The target is a toxin from a bacterium of the phylum Acidobacteriota, though the chain used here may be only one domain of it. The site is mostly helical surface, with a short stretch of strand alongside, and the binder is a nanobody.

Target sequence: MRTIKVAATATEDLQEIWAYVAQHDTQAANKLIKEITGKFALLRDFPQTGREQYKLLVNLRSFAVKDYLIFYQPFADRIEILRVLHGSRDIESIFDSFLDSL

Starting nanobody: QVQLQESGGGLVQAGGSLRLSCAASEHSGSYLSVGWFRQAPGKEREFVAAIRWSDGRTYYADSVKGRFTISRDNAKRTQYLQMSSLKPEDTAVYYCAAAYLIYSGGYVFSYDYWGQGTQVTVSS

Structure prediction before any mutation:
Amino acid sequence: MRTIKVAATATEDLQEIWAYVAQHDTQAANKLIKEITGKFALLRDFPQTGREQYKLLVNLRSFAVKDYLIFYQPFADRIEILRVLHGSRDIESIFDSFLDSL
Amino acid sequence: QVQLQESGGGLVQAGGSLRLSCAASEHSGSYLSVGWFRQAPGKEREFVAAIRWSDGRTYYADSVKGRFTISRDNAKRTQYLQMSSLKPEDTAVYYCAAAYLIYSGGYVFSYDYWGQGTQVTVSS
């Protein structure tokens, strides 16, 4: 059975999303995080559901939830959630910086 | 499992200041984040402030921006909420809470570990 691993960067992304919304509405922030993370099991079970993003990173896929994109890598034994980013952000620039920090 | 203990609450006049402390008994993981929440009688708990452990970025509820400052002292494993220009509407039980990712039919980000709370009362 495939497992779900959430990278430290994705955890930080979720914290930032939560905090940004919670500045105005704590319950809306909680609901949004549940909606986003509630898709992780779907991606574990059907890893080809997301859109290929090979130009950003090999074996990378993205899946939209509301205005956010879940970026993940599927493997035989797991999926890895790498980032969760608002779709309006400069995704290419963010991934250039992310890869440099690895 | 982290244990959290708040202190520093009390009675203060409007315009006054208080500093709340949150001591963590054991820090076992890299992703412990501490937030402060408050609950007035008959209301839901609401977010007050948080500090992201990895880079120290801070977040504040709109109602406290410019008046409250969250900080941490790594040597003492303690986080602080400095409250200034206090108003009667700041009266509440204040809780510190630790955030982590949990599995419960899926992964959810949650503040599930809470201190017992410390009362802050601001008189007019």
């Amino acid at each position: 059975m495939r497992t779900i691993k959430v990278a430290a960067t994705a955890t930080e992304d979720l914290q930032e999303i939560w905090a940004y919304v919670a500045q105005h509405d704590t319950q809306a922030a909680n609901k949004l995080i549940k909606e986003i993370t509630g898709k992780f099991a779907l991606l574990r079970d059907f890893p080809q559901t997301g859109r290929e993003q090979y130009k950003l990173l090999v074996n990378l896929r993205s899946f939209a939830v509301k205005d956010y994109l879940i970026f993940y890598q599927p493997f035989a034994d797991r999926i890895e959630i790498l980032r969760v980013l608002h779709g309006s952000r400069d995704i290419e620039s963010i991934f250039d910086s992310f890869l440099d920090s690895l | 499992q982290v244990q959290l203990q708040e202190s520093g609450g009390g009675l203060v006049q409007a315009g006054g200041s208080l500093r709340l402390s949150c001591a963590a008994s054991e820090h076992s993981g890299s992703y412990l984040s501490v937030g402060w929440f408050r609950q007035a009688p008959g209301k839901e708990r609401e977010f007050v402030a948080a500090i992201r452990w990895s880079d120290g970025r801070t977040y504040y509820a709109d109602s406290v921006k410019g008046r409250f400052t969250i900080s941490r002292d790594n040597a003492k494993r303690t986080q602080y909420l400095q409250m200034s220009s206090l108003k009667p509407e700041d009266t509440a039980v204040y809780y510190c809470a630790a955030a982590y990712l949990i599995y419960s039919g899926g992964y959810v980000f949650s503040y599930d570990y809470w201190g017992q709370g410390t009362q802050v009362t601001v008189s007019s």

Every structure and binding effect described here comes from computation, with none measured at the bench. Residues are numbered sequentially along each chain, without an antibody numbering scheme.

In the starting model, the nanobody's framework residues F37 and F47 and its CDR3 residues F109 and Y111 gather around the toxin's W18. From CDR2, R52 and R57 form salt bridges with the toxin's E16, while CDR3 extends toward the toxin's V6, T37 and F40. Each step makes a substitution in the best design so far, called the parent, and is judged against it.

The first step is Y59->A, in CDR2, and it scores far below the parent. The tyrosine lies against the toxin's E16 and A19. With only a methyl group in its place, the nanobody has no reliably predicted position on the toxin. The ring probably supplies a broad surface over this part of the helix, which alanine is too small to provide.

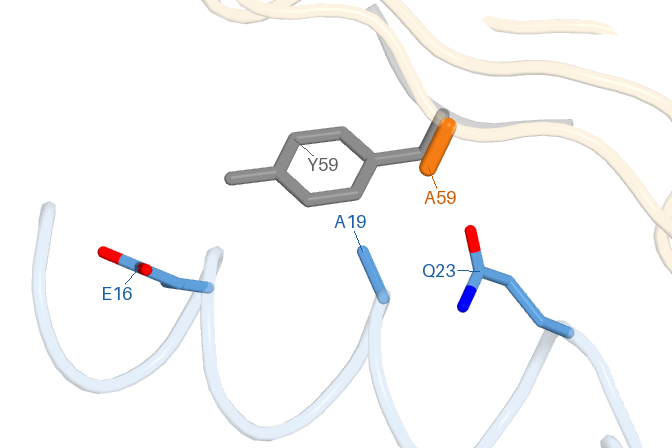
Y59->A, with the variant laid onto the parent's pose beside toxin residues E16, A19 and Q23, showing the old side chain in gray, the new one in orange and the toxin's residues in blue. Here and below, any dashes link polar atoms that lie close in one sampled model; the discussion ignores those that don't recur across predictions.

Next comes L101->N in CDR3, which scores far above the parent. The leucine touches the toxin's V6, whereas the asparagine has no consistent partner. The gains appear elsewhere: framework E44 settles against the toxin's Q27, R45 makes a backbone hydrogen bond to that same residue, and the nanobody's V108 meets the toxin's F40. A small polar side chain may let the loop sit differently, but the contacts at position 101 do not explain the improvement. This design becomes the parent.

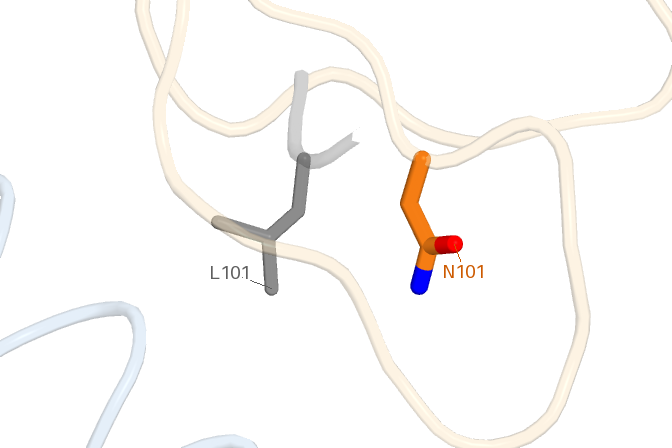
L101->N, with the previous nanobody laid onto the new pose and no toxin residue near enough to be drawn.

With F109->Y, also in CDR3, the design scores far below the parent. The phenylalanine rests against the toxin's Q15 and W18, and the tyrosine keeps hold of neither. The nanobody's R52, Y59 and V108 also lose contacts, although V108 picks up the toxin's K34. The only chemical difference is a hydroxyl, so the likely explanation is that this spot has no room or hydrogen-bonding partner for a polar tip on the ring.

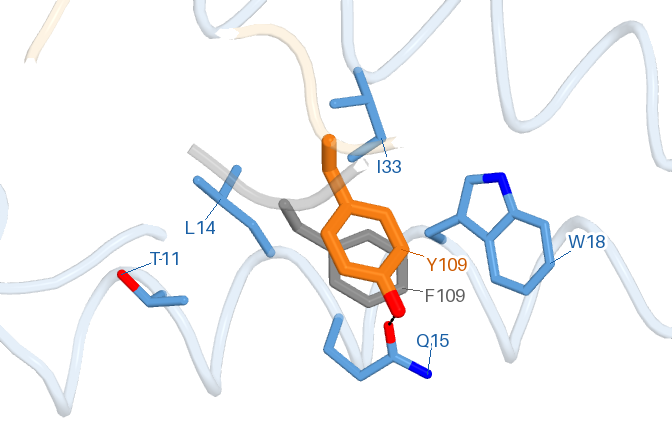
F109->Y, shown with the toxin's T11, L14, Q15, W18 and I33.

Y59->I, back in CDR2, also scores far below the parent. In this parent the tyrosine hydrogen-bonds to the toxin's E16 as well as covering E16 and A19. With isoleucine, the complex can no longer be modelled with confidence. Hydrophobicity alone seems insufficient here, perhaps because a short, branched side chain cannot lie along the helix as a flat ring does.

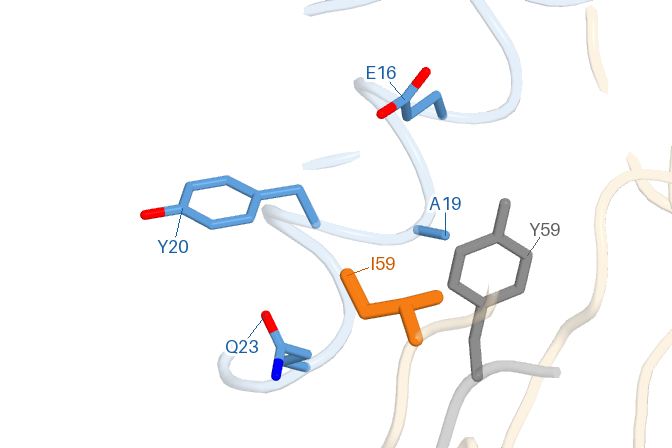
Y59->I, shown with the toxin's E16, A19, Y20 and Q23.

In CDR1, S33->L scores below the parent. The serine only grazes the toxin's Q15, while the leucine presses against both Q15 and W18. Farther away, the nanobody's Y60 and Y103 gain contacts with the toxin's Q23 and V6, respectively. However, hydrogen bonds disappear from the nanobody's R45 to the toxin's Q27, from S54 to E12, and from Y59 to E16. The extra bulk may shift the nanobody enough to cost more across the interface than it adds locally.

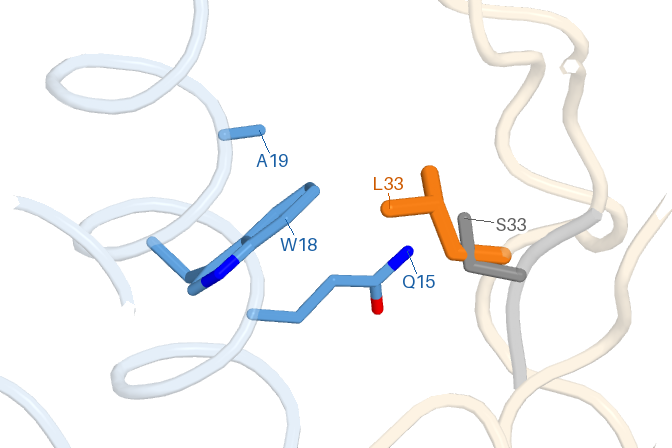
S33->L, shown with the toxin's Q15, W18 and A19.

The step Y111->S, in CDR3, yields a design that scores far below the parent. The tyrosine is one of the rings surrounding the toxin's W18, and the serine variant has no dependable binding pose in the prediction. Serine keeps a hydroxyl but gives up the ring, which suggests that the aromatic surface against the tryptophan is what matters.

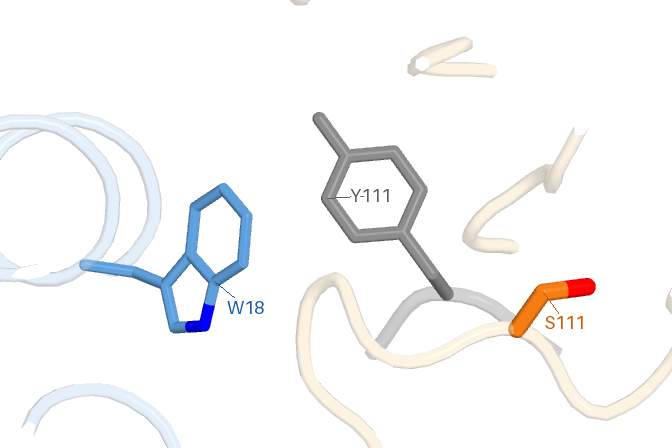
Y111->S, shown with the toxin's W18.

V108->F, again in CDR3, scores above the parent. The valine touches the toxin's T37 and F40. Phenylalanine keeps both and reaches I4 and V6 on the strand, bridging a largely nonpolar patch. That wider coverage plausibly outweighs the losses in CDR2, where R52 leaves the toxin's Q15 and Y59 gives up both its hydrogen bond and its packing with E16. The new parent carries L101->N + V108->F.

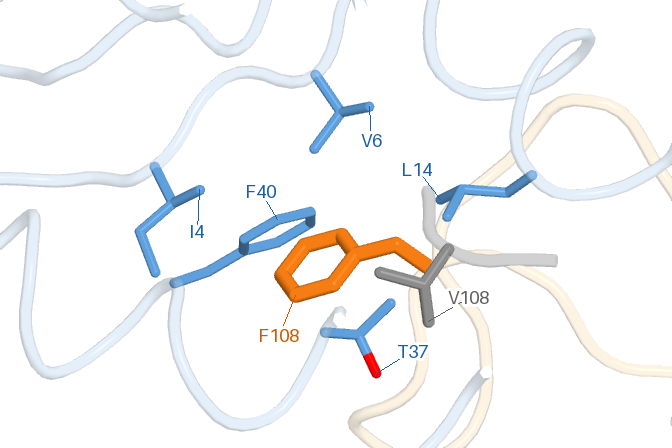
V108->F, shown with the toxin's I4, V6, L14, T37 and F40.

When the substitution is Y59->K, the design scores far below the parent. The tyrosine now contacts only the toxin's A19, yet replacing it leaves the placement of the whole nanobody uncertain. Lysine might seem a natural partner for the toxin's acidic E16, but the nanobody already supplies positive charge there. A flexible, charged chain is apparently a poor substitute for a rigid ring.

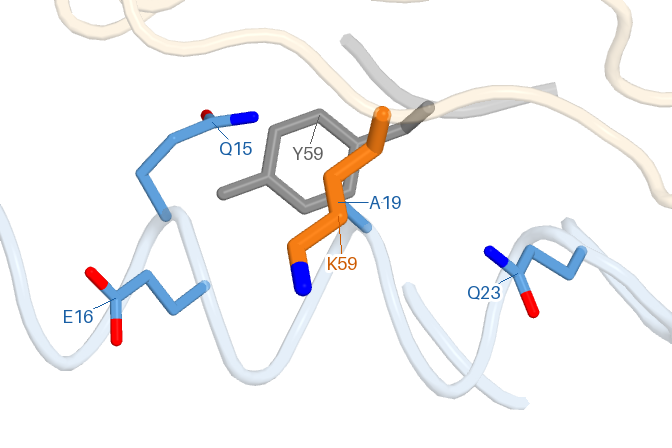
Y59->K, shown with the toxin's Q15, E16, A19 and Q23.

L32->I, in CDR1, scores about level with the parent. Leucine lies across the toxin's T11, E12 and Q15, and its isomer keeps T11 and Q15. The nanobody's R52 and Y59 recover their contacts with Q15 and E16, while F108 slips off the toxin's V6. These small changes seem to cancel, with either nonpolar side chain able to cover this end of the helix. The parent keeps its leucine.

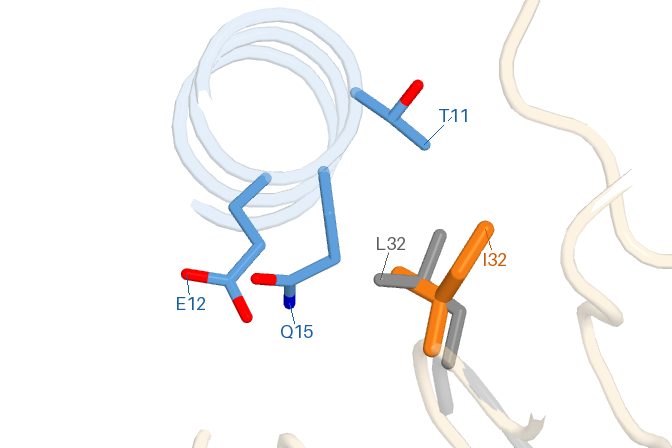
L32->I, shown with the toxin's T11, E12 and Q15.

Y59->H makes little difference to how the design scores. Where tyrosine touches the toxin's A19, histidine lies against A19 and Q23 and hydrogen-bonds to E16. The nanobody's I102 also meets the toxin's T11. Histidine is tolerated where alanine, isoleucine and lysine are not, which points to the flat aromatic ring as the useful feature. The added contacts bring no clear advantage, so the parent is unchanged.

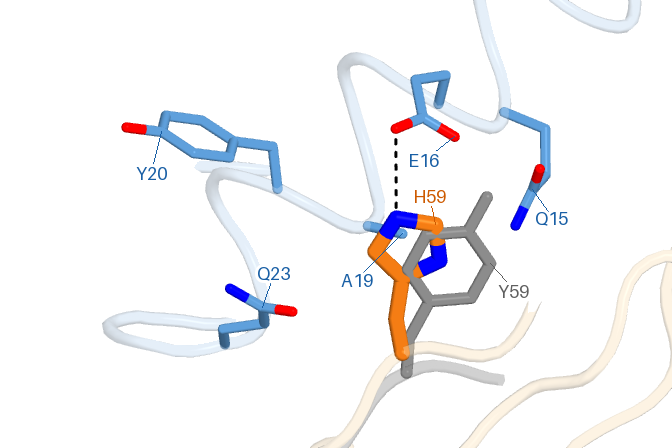
Y59->H, shown with the toxin's Q15, E16, A19, Y20 and Q23.

In CDR3, Y107->L scores below the parent. The tyrosine leans on the toxin's K34, but leucine finds no lasting contact. Next door, the nanobody's F108 trades the toxin's F40 for L14. Position 107 may therefore help to place its neighbor, a job that a purely aliphatic side chain seems to do less well.

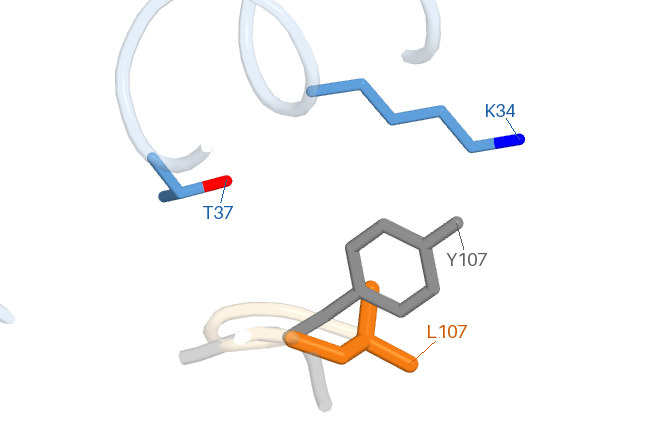
Y107->L, shown with the toxin's K34 and T37.

The CDR1 substitution L32->Q scores far below the parent. Leucine's coverage of the toxin's T11, E12 and Q15 shrinks to a glancing contact with E12. CDR3 shifts too: F109 loses the toxin's Q15, and F108 leaves V6 and F40 for L14, with Y103 taking over the vacated spots. Given that isoleucine is tolerated, position 32 appears to need a nonpolar side chain. Its partners are polar residues, but they have carbon-rich portions that a leucine can cover.

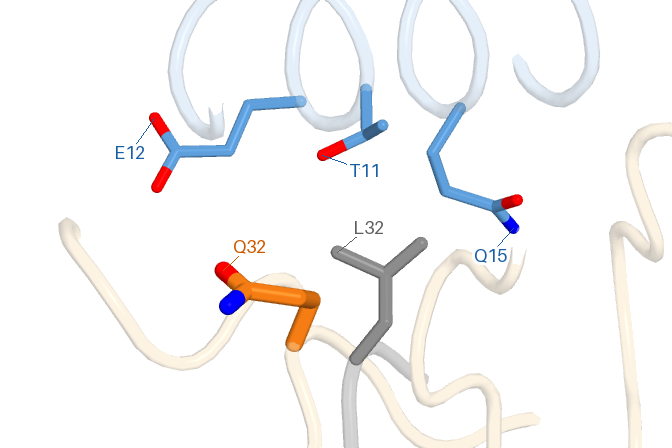
L32->Q, shown with the toxin's T11, E12 and Q15.

With F108->P, the design scores roughly the same as the parent. Phenylalanine spans the toxin's I4, V6, T37 and F40, while proline sits against V6, L14 and T37. An aromatic side chain is evidently not the only option on this patch. Proline offers a compact nonpolar ring and restricts the backbone, which may make up for its shorter reach. Phenylalanine stays in the parent.

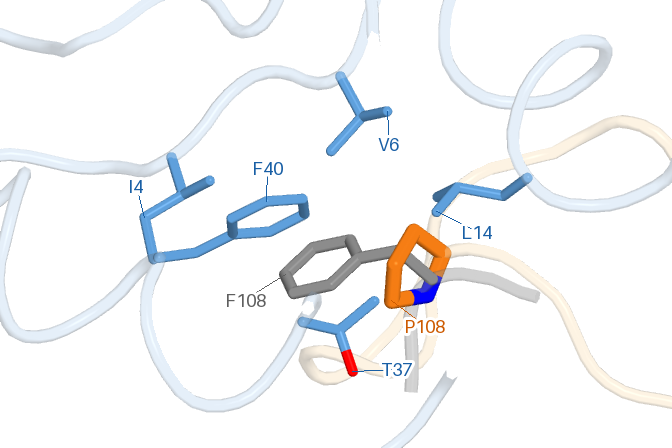
F108->P, shown with the toxin's I4, V6, L14, T37 and F40.

Y107->F scores far below the parent. The tyrosine's contact with the toxin's K34 vanishes, the phenylalanine gains nothing stable in return, and the neighboring F108 comes away from the toxin's V6, T37 and F40. Together with the leucine result, this suggests that a polar group at position 107 helps keep the loop seated. No hydrogen bond from the tyrosine to the toxin is evident in this parent, so the contacts leave the mechanism open.

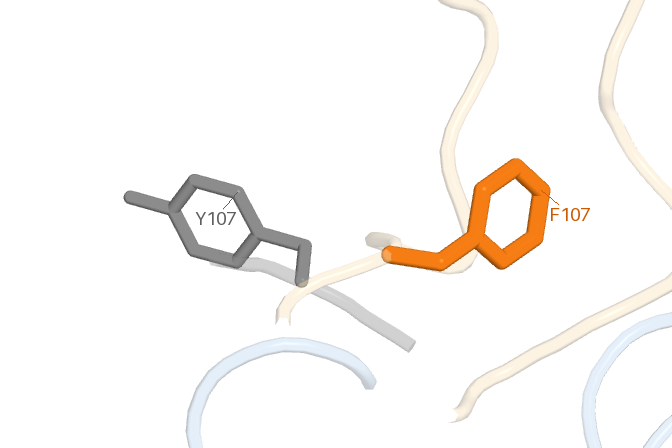
Y107->F, with the previous nanobody laid onto the new pose and no toxin residue close enough to appear.

In CDR2, Y59->W scores above the parent. Tyrosine touches just the toxin's A19, whereas tryptophan stretches over Q15, E16, A19 and Q23. The nanobody's R52 gains a hydrogen bond to Q15, Y60 makes a backbone hydrogen bond to Q23, and Y107 reaches the toxin's I4, although F108 loses V6. The small A19 probably leaves a shallow space between longer side chains that suits a broad, flat ring. This fits the whole series at position 59, where only aromatic residues hold up. The tryptophan is carried into the parent.

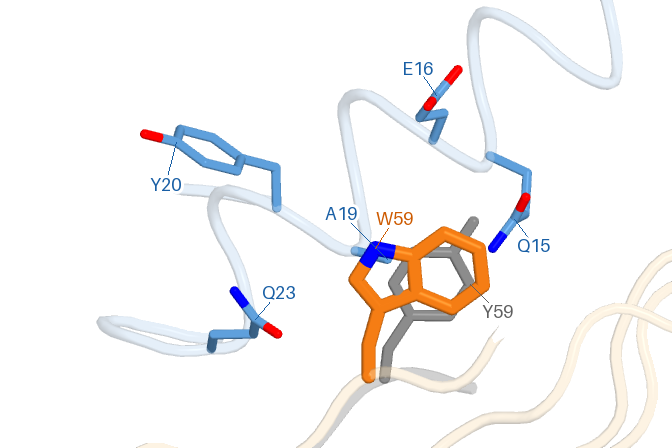
Y59->W, shown with the toxin's Q15, E16, A19, Y20 and Q23.

Y107->H scores on a par with this parent. The tyrosine touches the toxin's I4, and histidine makes no persistent contact, but the nanobody's F108 now reaches I4 and V6. Histidine, like tyrosine, is a ring with a polar group, which may be why it is tolerated, although leucine and phenylalanine were tried in a different parent. The tyrosine is retained.

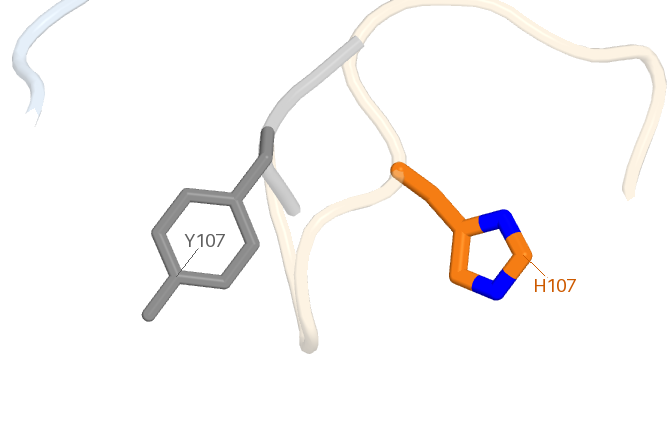
Y107->H, with the previous nanobody laid onto the new pose and no toxin residue within drawing range.

The best design overall is Y59->W + L101->N + V108->F. It scores far above the starting nanobody, and its interface is predicted with confidence.

Final nanobody: QVQLQESGGGLVQAGGSLRLSCAASEHSGSYLSVGWFRQAPGKEREFVAAIRWSDGRTWYADSVKGRFTISRDNAKRTQYLQMSSLKPEDTAVYYCAAAYNIYSGGYFFSYDYWGQGTQVTVSS

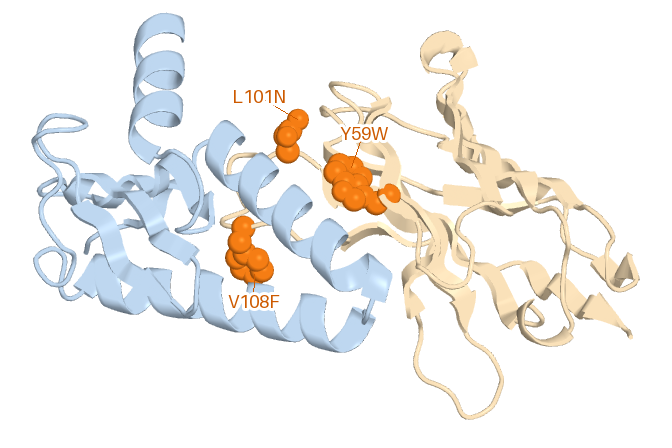
The final complex, with the toxin in pale blue, the nanobody in pale orange and the side chains that differ from the start as orange spheres.

Against this toxin, the predictions favor a binder that covers the helix around W18 and A19 with rings. The nanobody's F109 and Y111 carry the interface at W18, alongside the untested framework residues F37 and F47. Position 59 needs an aromatic side chain over the toxin's A19, with tryptophan the best of those tried. Position 32 favors leucine or isoleucine against the toxin's T11 and Q15, and position 108 favors phenylalanine or proline on the patch around T37. Position 107 prefers a polar ring, tyrosine or histidine, and asparagine is preferred to leucine at 101 despite having no regular contact. The final model also has a salt bridge from the nanobody's R57 to the toxin's E16, and hydrogen bonds to the toxin's Q15, Q23, H24, T26 and Q27, mostly from the framework.

The changes predicted to weaken binding are removing the ring at 59 or 111, adding a hydroxyl at 109, putting polar glutamine at 32, enlarging S33 to leucine, and making 107 entirely nonpolar. A new local contact is worth having only if the rest of the interface stays seated.